The target is a hydrolase from Lachnospiraceae, possibly a single domain of it.

Target sequence: MKYYISDLHLFHPAILQKCNRPFATIDDMHRTIFQNWKKKGIDPCDEVYILGDVGMYHEKEIGKFLMALPGKKYLVTGNHDFKNIHNRDFSSAFLWCRPYAEVRDNERKVVLFHYPIEEWNGFYVGSYHLHGHIHNTTVTHIDRRYNVSVDVINYTPVTLDELIAQNDVK

Starting binder sequence: QTLEERGRELARRRLERFGIDPDEYEAFLQIYAEGYADGSISRFILVNLARAFARYVDPRFERLAEFLAQ

This is the structural model for those sequences.
């Protein structure tokens, strides 16, 4: 099964105020993310796609945090993540790090990019696009485009089916 | 020189043409280079990725997106 999450900002205390994250300390945020991920029932063979902004300057600690969590991890990098991918303590947590990816989630094509795309590959034939970056801000609604920043998915990895159910109003 | 290395050089030149420092945009260089090497990323994809960069990262990518769209 494939899971998606973005914009963890591990070891980044300023994010709590910047994005109004509901935690007293960065350690409280880490604990919540860790617990939510463990409770999700992700098997070791399941895949977790992190769509950028994992954290900066704490490569060893970030790597240890992710390696203690279930699932195979894949990083879709934003423009600022590329500094970390050259550190082995960080990059060893991921099976790959790529700035753009297309995956199949069952029979559905999913375009993965850190930033929202207006027209993505397969846009006109019903493909999906998942992104982060915007945190809890809003952009123009586009069908089959979902924000997976932790700020809007309750700090928990989510499946495509969950995103469809949460965003399919009527 | 590999096709990926050639694609990366072309991407650098295109960024520089529009006043964009390639050393700040490793993600764009990698996407362009890989798509150049294996043909997996079309002009449609590149234009829309450049527009996303223009909107969320650096407005100078708007001119690059216009260039790629032609």
């Amino acid at each position: 099964m494939k899971y998606y999450i973005s914009d963890l900002h591990l070891f980044h205390p300023a994010i709590l105020q910047k994005c109004n994250r509901p935690f007293a300390t960065i350690d409280d945020m880490h604990r919540t993310i860790f617990q939510n991920w463990k409770k999700k029932g992700i098997d070791p063979c399941d895949e977790v796609y992190i769509l950028g902004d994992v954290g900066m300057y704490h490569e060893k600690e970030i790597g240890k945090f992710l390696m203690a969590l279930p699932g195979k991890k894949y990083l879709v990098t934003g423009n600022h993540d590329f500094k970390n991918i050259h550190n082995r303590d960080f990059s060893s947590a991921f099976l790959w790090c790529r700035p753009y990816a297309e995956v199949r989630d069952n029979e559905r094509k999913v375009v993965l990019f850190h930033y929202p795309i207006e027209e993505w590959n397969g846009f006109y034939v019903g493909s999906y696009h998942l992104h982060g970056h915007i945190h809890n801000t809003t952009v123009t609604h586009i069908d089959r485009r979902y924000n997976v920043s932790v700020d809007v998915i309750n700090y928990t990895p989510v499946t495509l089916d969950e995103l469809i159910a949460q965003n399919d109003v009527k | 020189q590999t096709l990926e290395e050639r694609g990366r050089e072309l991407a650098r030149r295109r960024l520089e043409r529009f006043g964009i420092d390639p050393d700040e945009y490793e993600a764009f260089l990698q996407i362009y280079a890989e798509g150049y090497a294996d043909g997996s990323i079309s002009r449609f994809i590149l234009v829309n990725l450049a527009r996303a960069f223009a909107r969320y990262v650096d407005p100078r990518f708007e001119r690059l997106a216009e260039f790629l769209a032609q």

All structures and outcomes here are computed by comparing predicted complexes, and none is measured.

In trial 1, p.Glu24Ser leaves the binder's predicted grip on the target about the same. The binder's loop residue Glu24 makes a backbone hydrogen bond to target Asn79, which serine only grazes. A salt bridge appears between binder Glu34 and target Arg98, possibly compensating. The starting design remains the baseline, the best design so far.

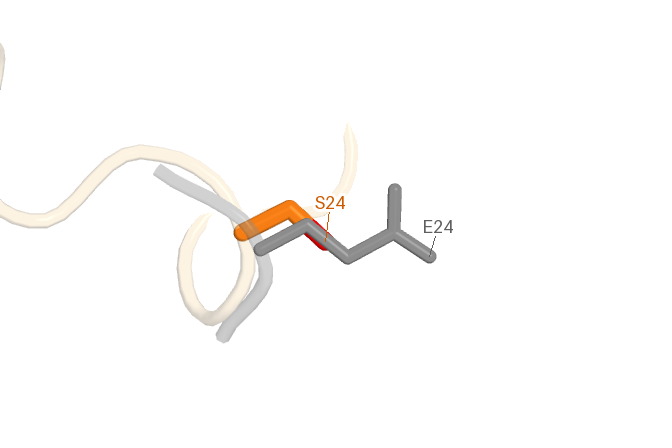
Close-up of p.Glu24Ser, with the old side chain gray and the new one orange; target residues, blue in these views, are too distant to be drawn here. In every panel, a dashed line is a polar contact in that particular model; only those that persist from model to model count as bonds in the text.

With p.Ala52Thr, trial 2 is expected to underperform the baseline. Ala52, in the binder's third helix, just brushes target Phe113, Tyr115 and Pro116. Threonine presses against the first two, but binder Asn48 loses its hydrogen bond to the backbone of target Glu119. The branched side chain may be too bulky here, and it is not kept.

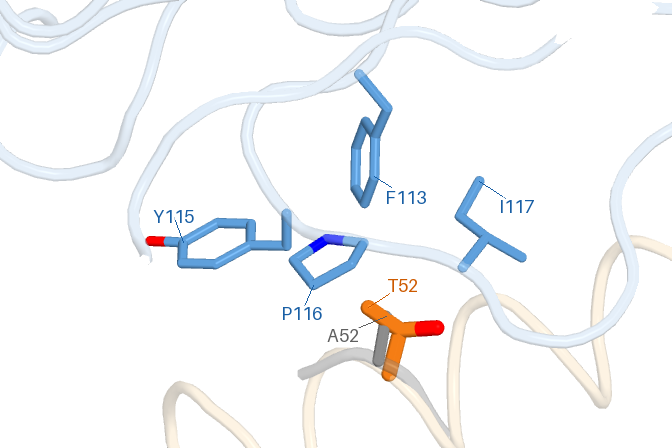
p.Ala52Thr with target Phe113, Tyr115, Pro116 and Ile117.

Trial 3 combines p.Tyr25Ala, p.Ile45Met and p.Tyr56Lys, which together reduce predicted affinity and are discarded. Alanine gives up the loop's contact with target Asn79, while methionine extends from target Asn121 to Tyr100 and Trp120. Lysine keeps the tyrosine's target partners, Tyr115, Pro116 and His133, but offers them no flat ring. Binder Asn48 again loses its hydrogen bond. No single replacement can be blamed.

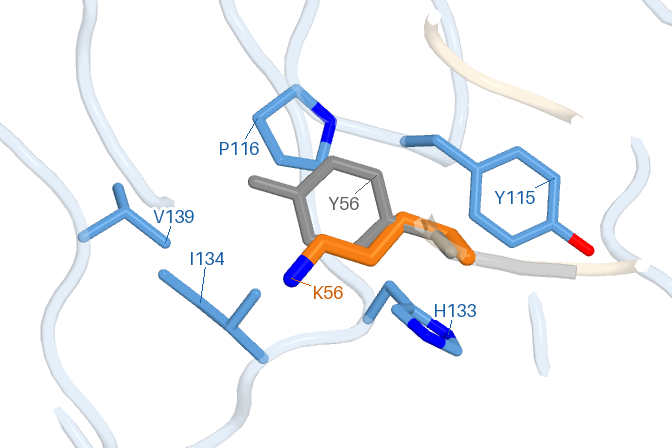
p.Tyr56Lys with target Tyr115, Pro116, His133, Ile134 and Val139.

The p.Gln30His, p.Leu49His and p.Tyr56Phe variant of trial 4 is dropped, with far weaker predicted binding. It cannot be placed reliably, so only the old contacts are known. Binder Gln30 lies against target Pro99, and Leu49 nestles among target Tyr100, Phe113 and Ile117. Polar histidine plausibly suits that greasy patch poorly, though the other changes, including the loss of Tyr56's hydroxyl, may contribute.

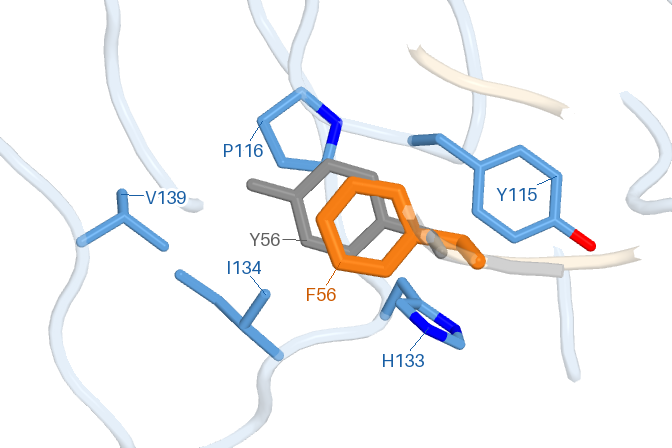
p.Tyr56Phe with target Tyr115, Pro116, His133 and Ile134.

In trial 5, p.Tyr25Gln, p.Glu26Gln and p.Tyr56Ile make the modelled binder far less sticky, and all are set aside. No dependable arrangement emerges. The original residues touch target Asn79, Phe82 and the Tyr115 patch, respectively. Isoleucine is hydrophobic but may lack the reach and broad face of the tyrosine it replaces.

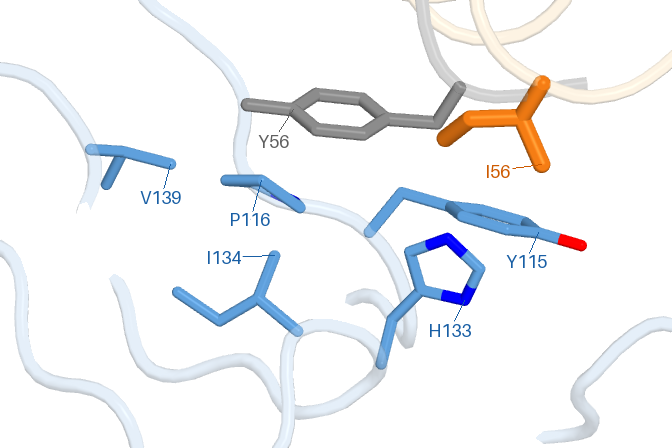
p.Tyr56Ile with target Tyr115, Pro116, His133 and Ile134.

Carrying p.Ala27Val, p.Ile45Leu and p.Asn48Phe, trial 6 is predicted to fall far short of the baseline, which stands. In the second helix, valine meets target Gly78, Asn79 and Phe113, where alanine only skims Asn79 and Pro99. Leucine shifts from target Asn121 to Tyr100, and phenylalanine touches target Glu119 without asparagine's hydrogen bond. Contacts appear elsewhere, including the Glu34 salt bridge, but binder Tyr25, Phe44 and Leu49 lose target Asn79, Glu119 and Tyr100, respectively. Added bulk may unseat the helices.

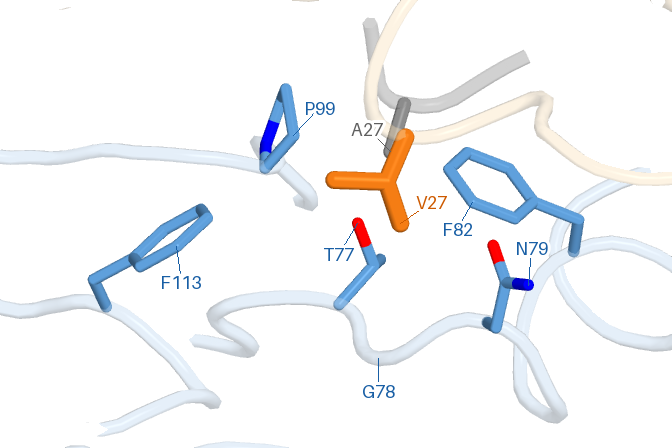
p.Ala27Val with target Gly78, Asn79, Phe82, Pro99 and Phe113.

Trial 7 brings p.Glu24Arg, p.Ile31Lys and p.Tyr56Val, which sharply reduce predicted affinity and are not retained. The binder's position becomes uncertain. Lysine puts a charge where Ile31 rests on the rings of target Pro99 and Tyr100, and valine is much smaller than tyrosine. Either could be costly, and the arginine's share is unknown.

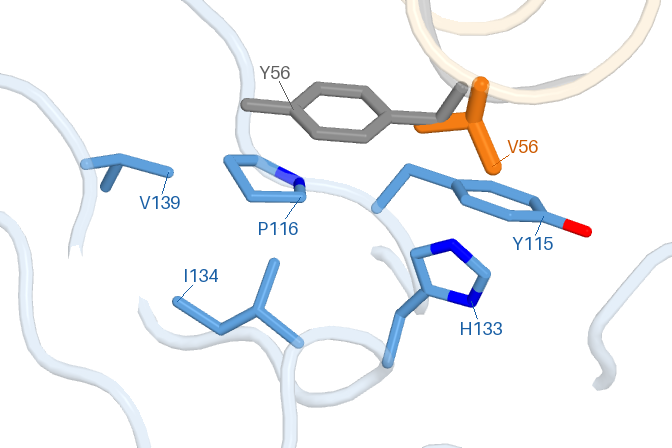
p.Tyr56Val, laid onto the baseline's pose, with target Tyr115, Pro116, His133 and Ile134.

The p.Tyr25Asp variant of trial 8 brings neither gain nor loss in predicted binding. Tyrosine leans on target Asn79 from the binder's loop, whereas aspartate hardly reaches it, suggesting that this contact contributes little. The baseline is unchanged.

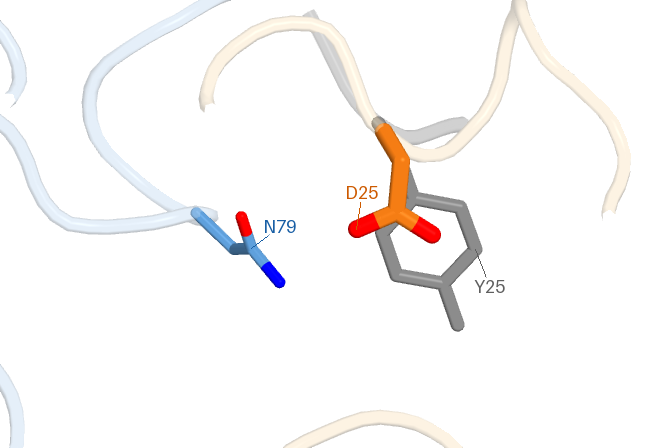
p.Tyr25Asp with target Asn79.

In trial 9, p.Tyr25Thr, p.Phe44Tyr and p.Ala52Met greatly loosen the predicted hold on the target and are abandoned. There is no trustworthy placement to inspect. Since binder position 25 tolerates aspartate, suspicion falls more on the hydroxyl added near target Glu119, or on long methionine at position 52, where even threonine fares poorly.

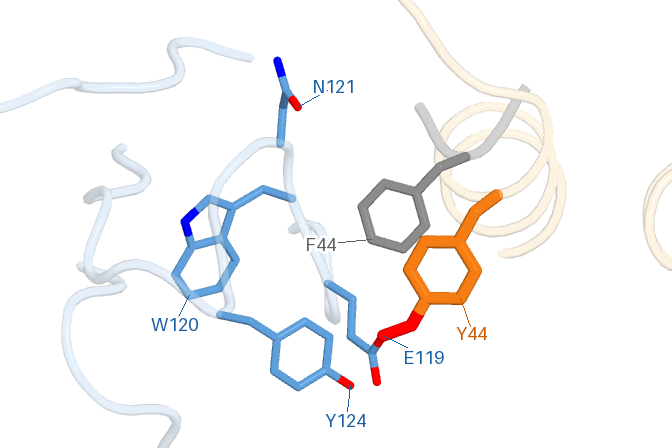
p.Phe44Tyr with target Glu119, Trp120, Asn121 and Tyr124.

With p.Ala27Gly, trial 10 is expected to outbind the baseline and takes its place. Alanine's faint contacts with target Asn79 and Pro99 become equally faint ones with Phe82 and Pro99. Glycine usually destabilizes a helix, but removing the methyl may let this one settle against the target. Binder Glu34 bridges to target Arg98, although that pairing also appears in trials 1 and 6 without any overall gain.

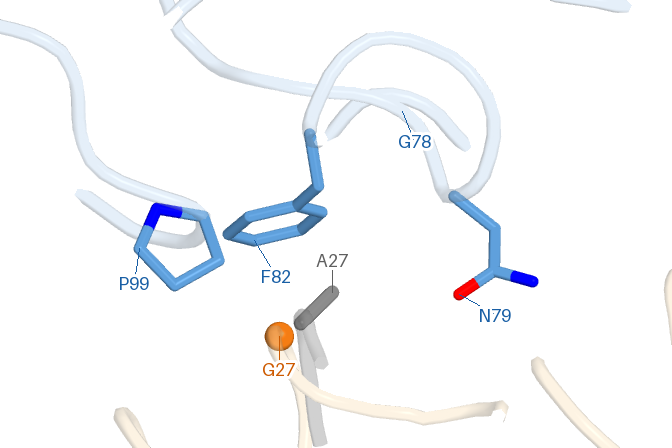
p.Ala27Gly with target Gly78, Asn79, Phe82 and Pro99.

Trial 11 adds p.Ile31Leu, p.Ile45Glu and p.Tyr56Arg, which greatly reduce predicted affinity and go no further. The complex is too uncertain to read. In the baseline, Ile31 touches target Pro99 and Tyr100, Ile45 touches Tyr100 and Asn121, and Tyr56 spans Tyr115, Pro116, His133 and Ile134. Introducing two charges onto these largely nonpolar surfaces is a plausible cause.

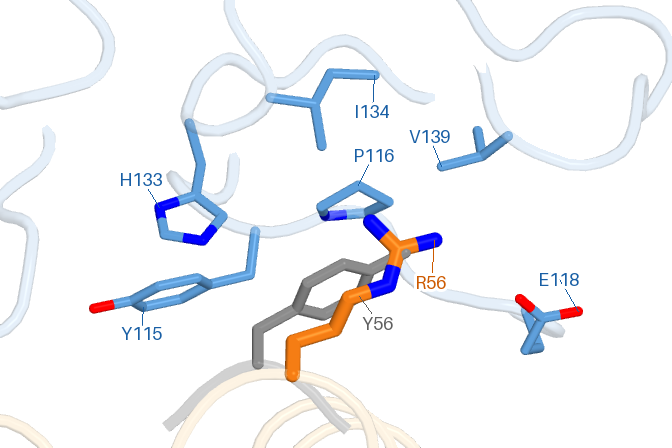
p.Tyr56Arg, laid onto the baseline's pose, with target Tyr115, Pro116, Glu118, His133 and Ile134.

The p.Glu24Arg, p.Ala52Ser and p.Val57Leu variant of trial 12 is a keeper, with better predicted binding, and becomes the baseline. Arginine gives up the backbone hydrogen bond to target Asn79. Serine hydrogen-bonds to the backbone of target Pro116 and touches Ile117, perhaps fitting because it supplies a hydroxyl without threonine's extra methyl. Leucine keeps valine's contact with target Tyr115 and also reaches Asn79. The gain belongs to the three collectively.

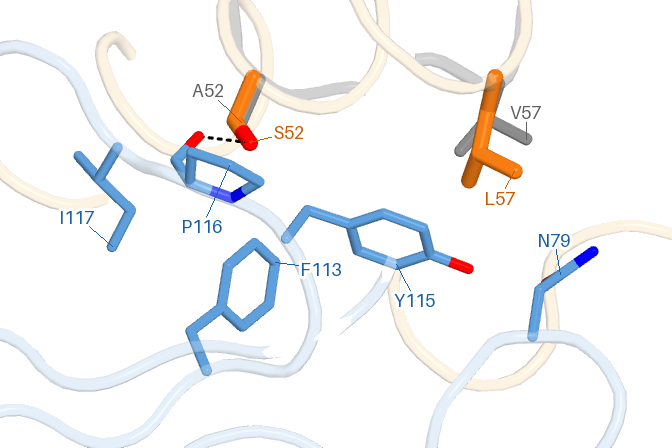
p.Ala52Ser and p.Val57Leu with target Asn79, Phe113, Tyr115, Pro116 and Ile117.

In trial 13, p.Tyr25Gly, p.Leu49Met and p.Tyr56Gly render the binder far less sticky in the prediction, and none is kept. No convincing complex forms. Binder Tyr25 is by now marginal to the interface, but glycine at 56 removes a ring with a broad footprint, and flexible methionine may fill Leu49's hydrophobic niche less snugly.

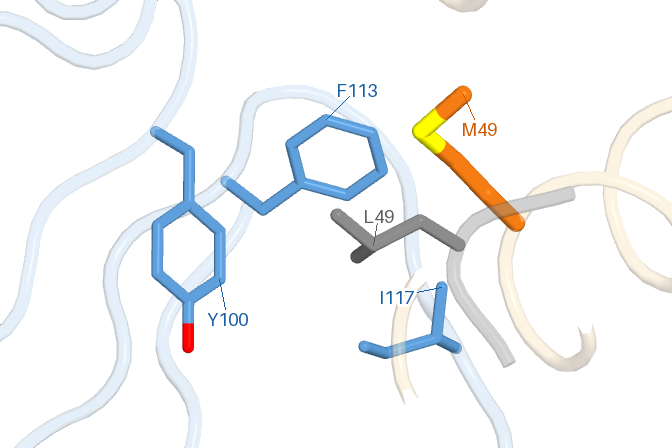
p.Leu49Met with target Tyr100, Phe113 and Ile117.

With p.Glu34Tyr, trial 14 is expected to trail the baseline by a wide margin and is rejected. Despite the earlier salt bridge, this second-helix glutamate has no persistent target contact in the current baseline, and neither does tyrosine. The contacts do not explain the loss.

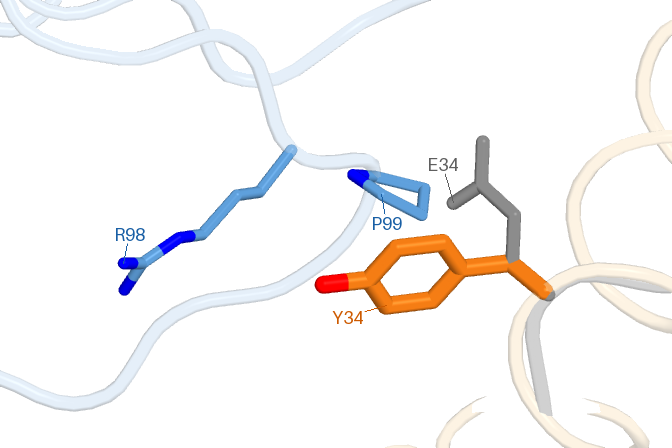
p.Glu34Tyr, with the baseline laid onto the variant's pose, beside target Arg98 and Pro99.

Trial 15 makes p.Asn48Tyr, which strongly reduces predicted affinity and is left out. Asparagine here rests against target Glu119, now without the starting design's hydrogen bond. Tyrosine touches both Glu119 and Trp120, but binder Phe44, a helical turn away, loses Glu119. The same loss accompanies phenylalanine in trial 6, suggesting that a ring at 48 crowds its neighbor.

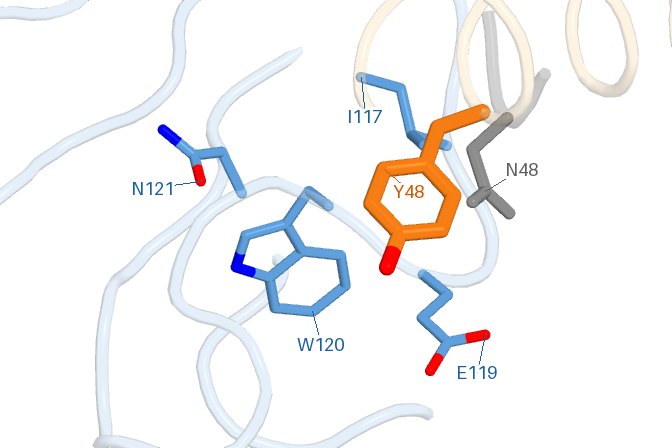
p.Asn48Tyr with target Ile117, Glu119, Trp120 and Asn121.

The p.Leu57Pro variant of trial 16 is dropped, as its modelled binding is far weaker and its placement unreliable. Leucine links the third helix to target Asn79 and Tyr115. Proline has less reach and no backbone amide hydrogen, so it probably both sacrifices those contacts and distorts the helix beside binder Tyr56.

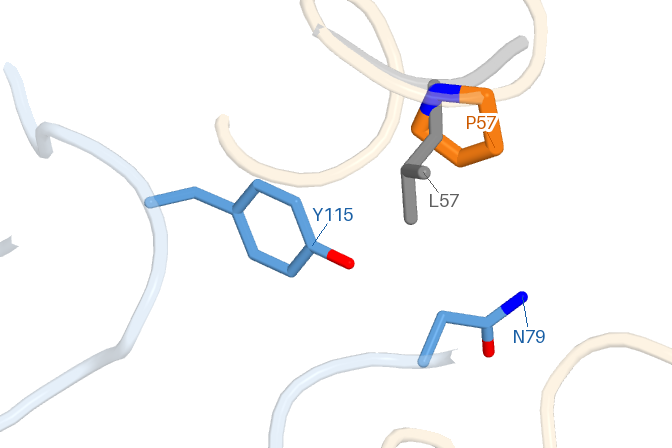
p.Leu57Pro, laid onto the baseline's pose, with target Asn79 and Tyr115.

In trial 17, p.Arg55Asn makes the binder no more or less sticky in the prediction, so arginine stays. Its salt bridge from the third helix to target Glu118 dwindles to a glancing contact. Charge pairs exposed to water often contribute little, which may be the case here.

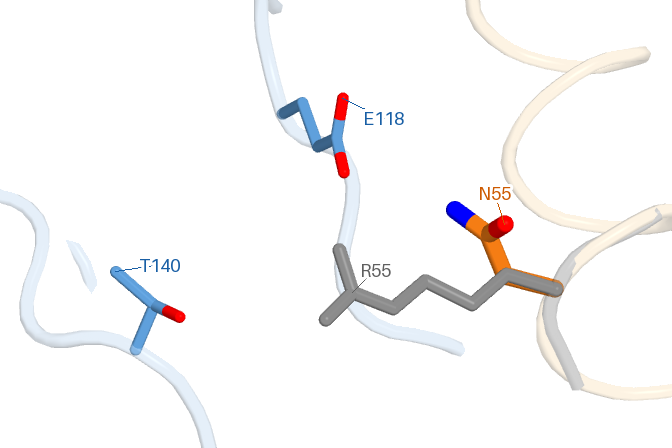
p.Arg55Asn with target Glu118 and Thr140.

With p.Glu26Gln, trial 18 is expected to track the baseline closely and is not adopted. Both side chains lie against target Phe82 from the second helix. Their shared shape seems to matter more than charge, and this replacement alone is unlikely to account for trial 5.

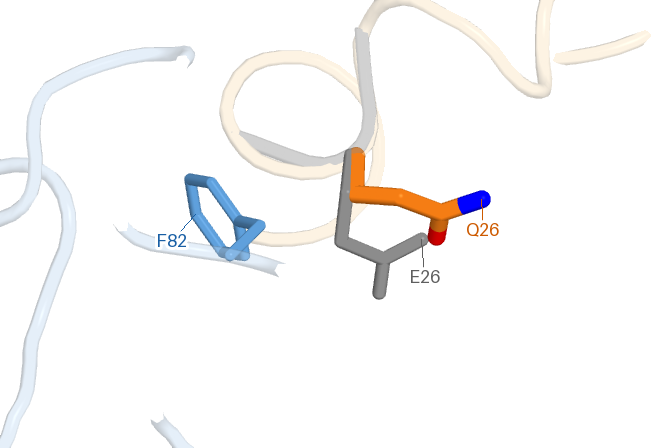
p.Glu26Gln with target Phe82.

Trial 19 isolates p.Ile31Leu, which reduces predicted affinity, so isoleucine stays. Both residues contact target Pro99 and Tyr100, leaving the difference unexplained by their partners. Isoleucine's branching close to the backbone may fit those rings better.

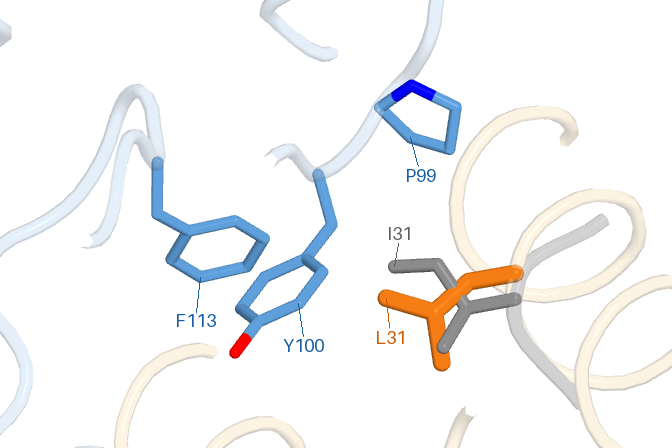
p.Ile31Leu with target Pro99, Tyr100 and Phe113.

The best design overall comes from trial 12 and carries p.Glu24Arg, p.Ala27Gly, p.Ala52Ser and p.Val57Leu. It is predicted to bind far better than the starting design, with a confidently modelled interface.

Final binder sequence: QTLEERGRELARRRLERFGIDPDRYEGFLQIYAEGYADGSISRFILVNLARSFARYLDPRFERLAEFLAQ

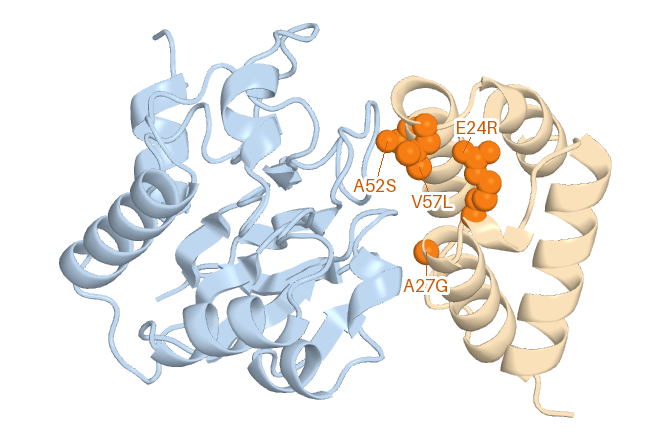
The whole final complex, with the target pale blue, the binder pale orange and the side chains that differ from the start as orange spheres.

The predictions favor a binder that covers this target's aromatic and aliphatic surface with closely fitted side chains. On the third helix, Leu49 meets target Tyr100, Phe113 and Ile117, Phe53 meets Phe113 and Tyr115, and Leu57 meets Asn79 and Tyr115. Binder Ile41 and Ile45 add cover on target Tyr100. Binder Tyr56 spreads over target Tyr115, Pro116, His133 and Ile134; every variant replacing it fares worse, although it is never changed alone. On the second helix, Gln30 and Ile31 rest on target Pro99, with isoleucine preferred to leucine at 31.

Small residues are favored at two binder positions: glycine at 27 and, as part of a combined change, serine at 52, bonded to the backbone of target Pro116. Compact Asn48 appears to leave room for binder Phe44 against target Glu119. Binder positions 24, 25, 26 and 55 tolerate the polar replacements tried singly. The predictions argue against threonine at 52, a ring at 48, proline at 57 and tyrosine at 34, and less directly against bulk at 27 or charged and polar residues at 31, 45 and 49.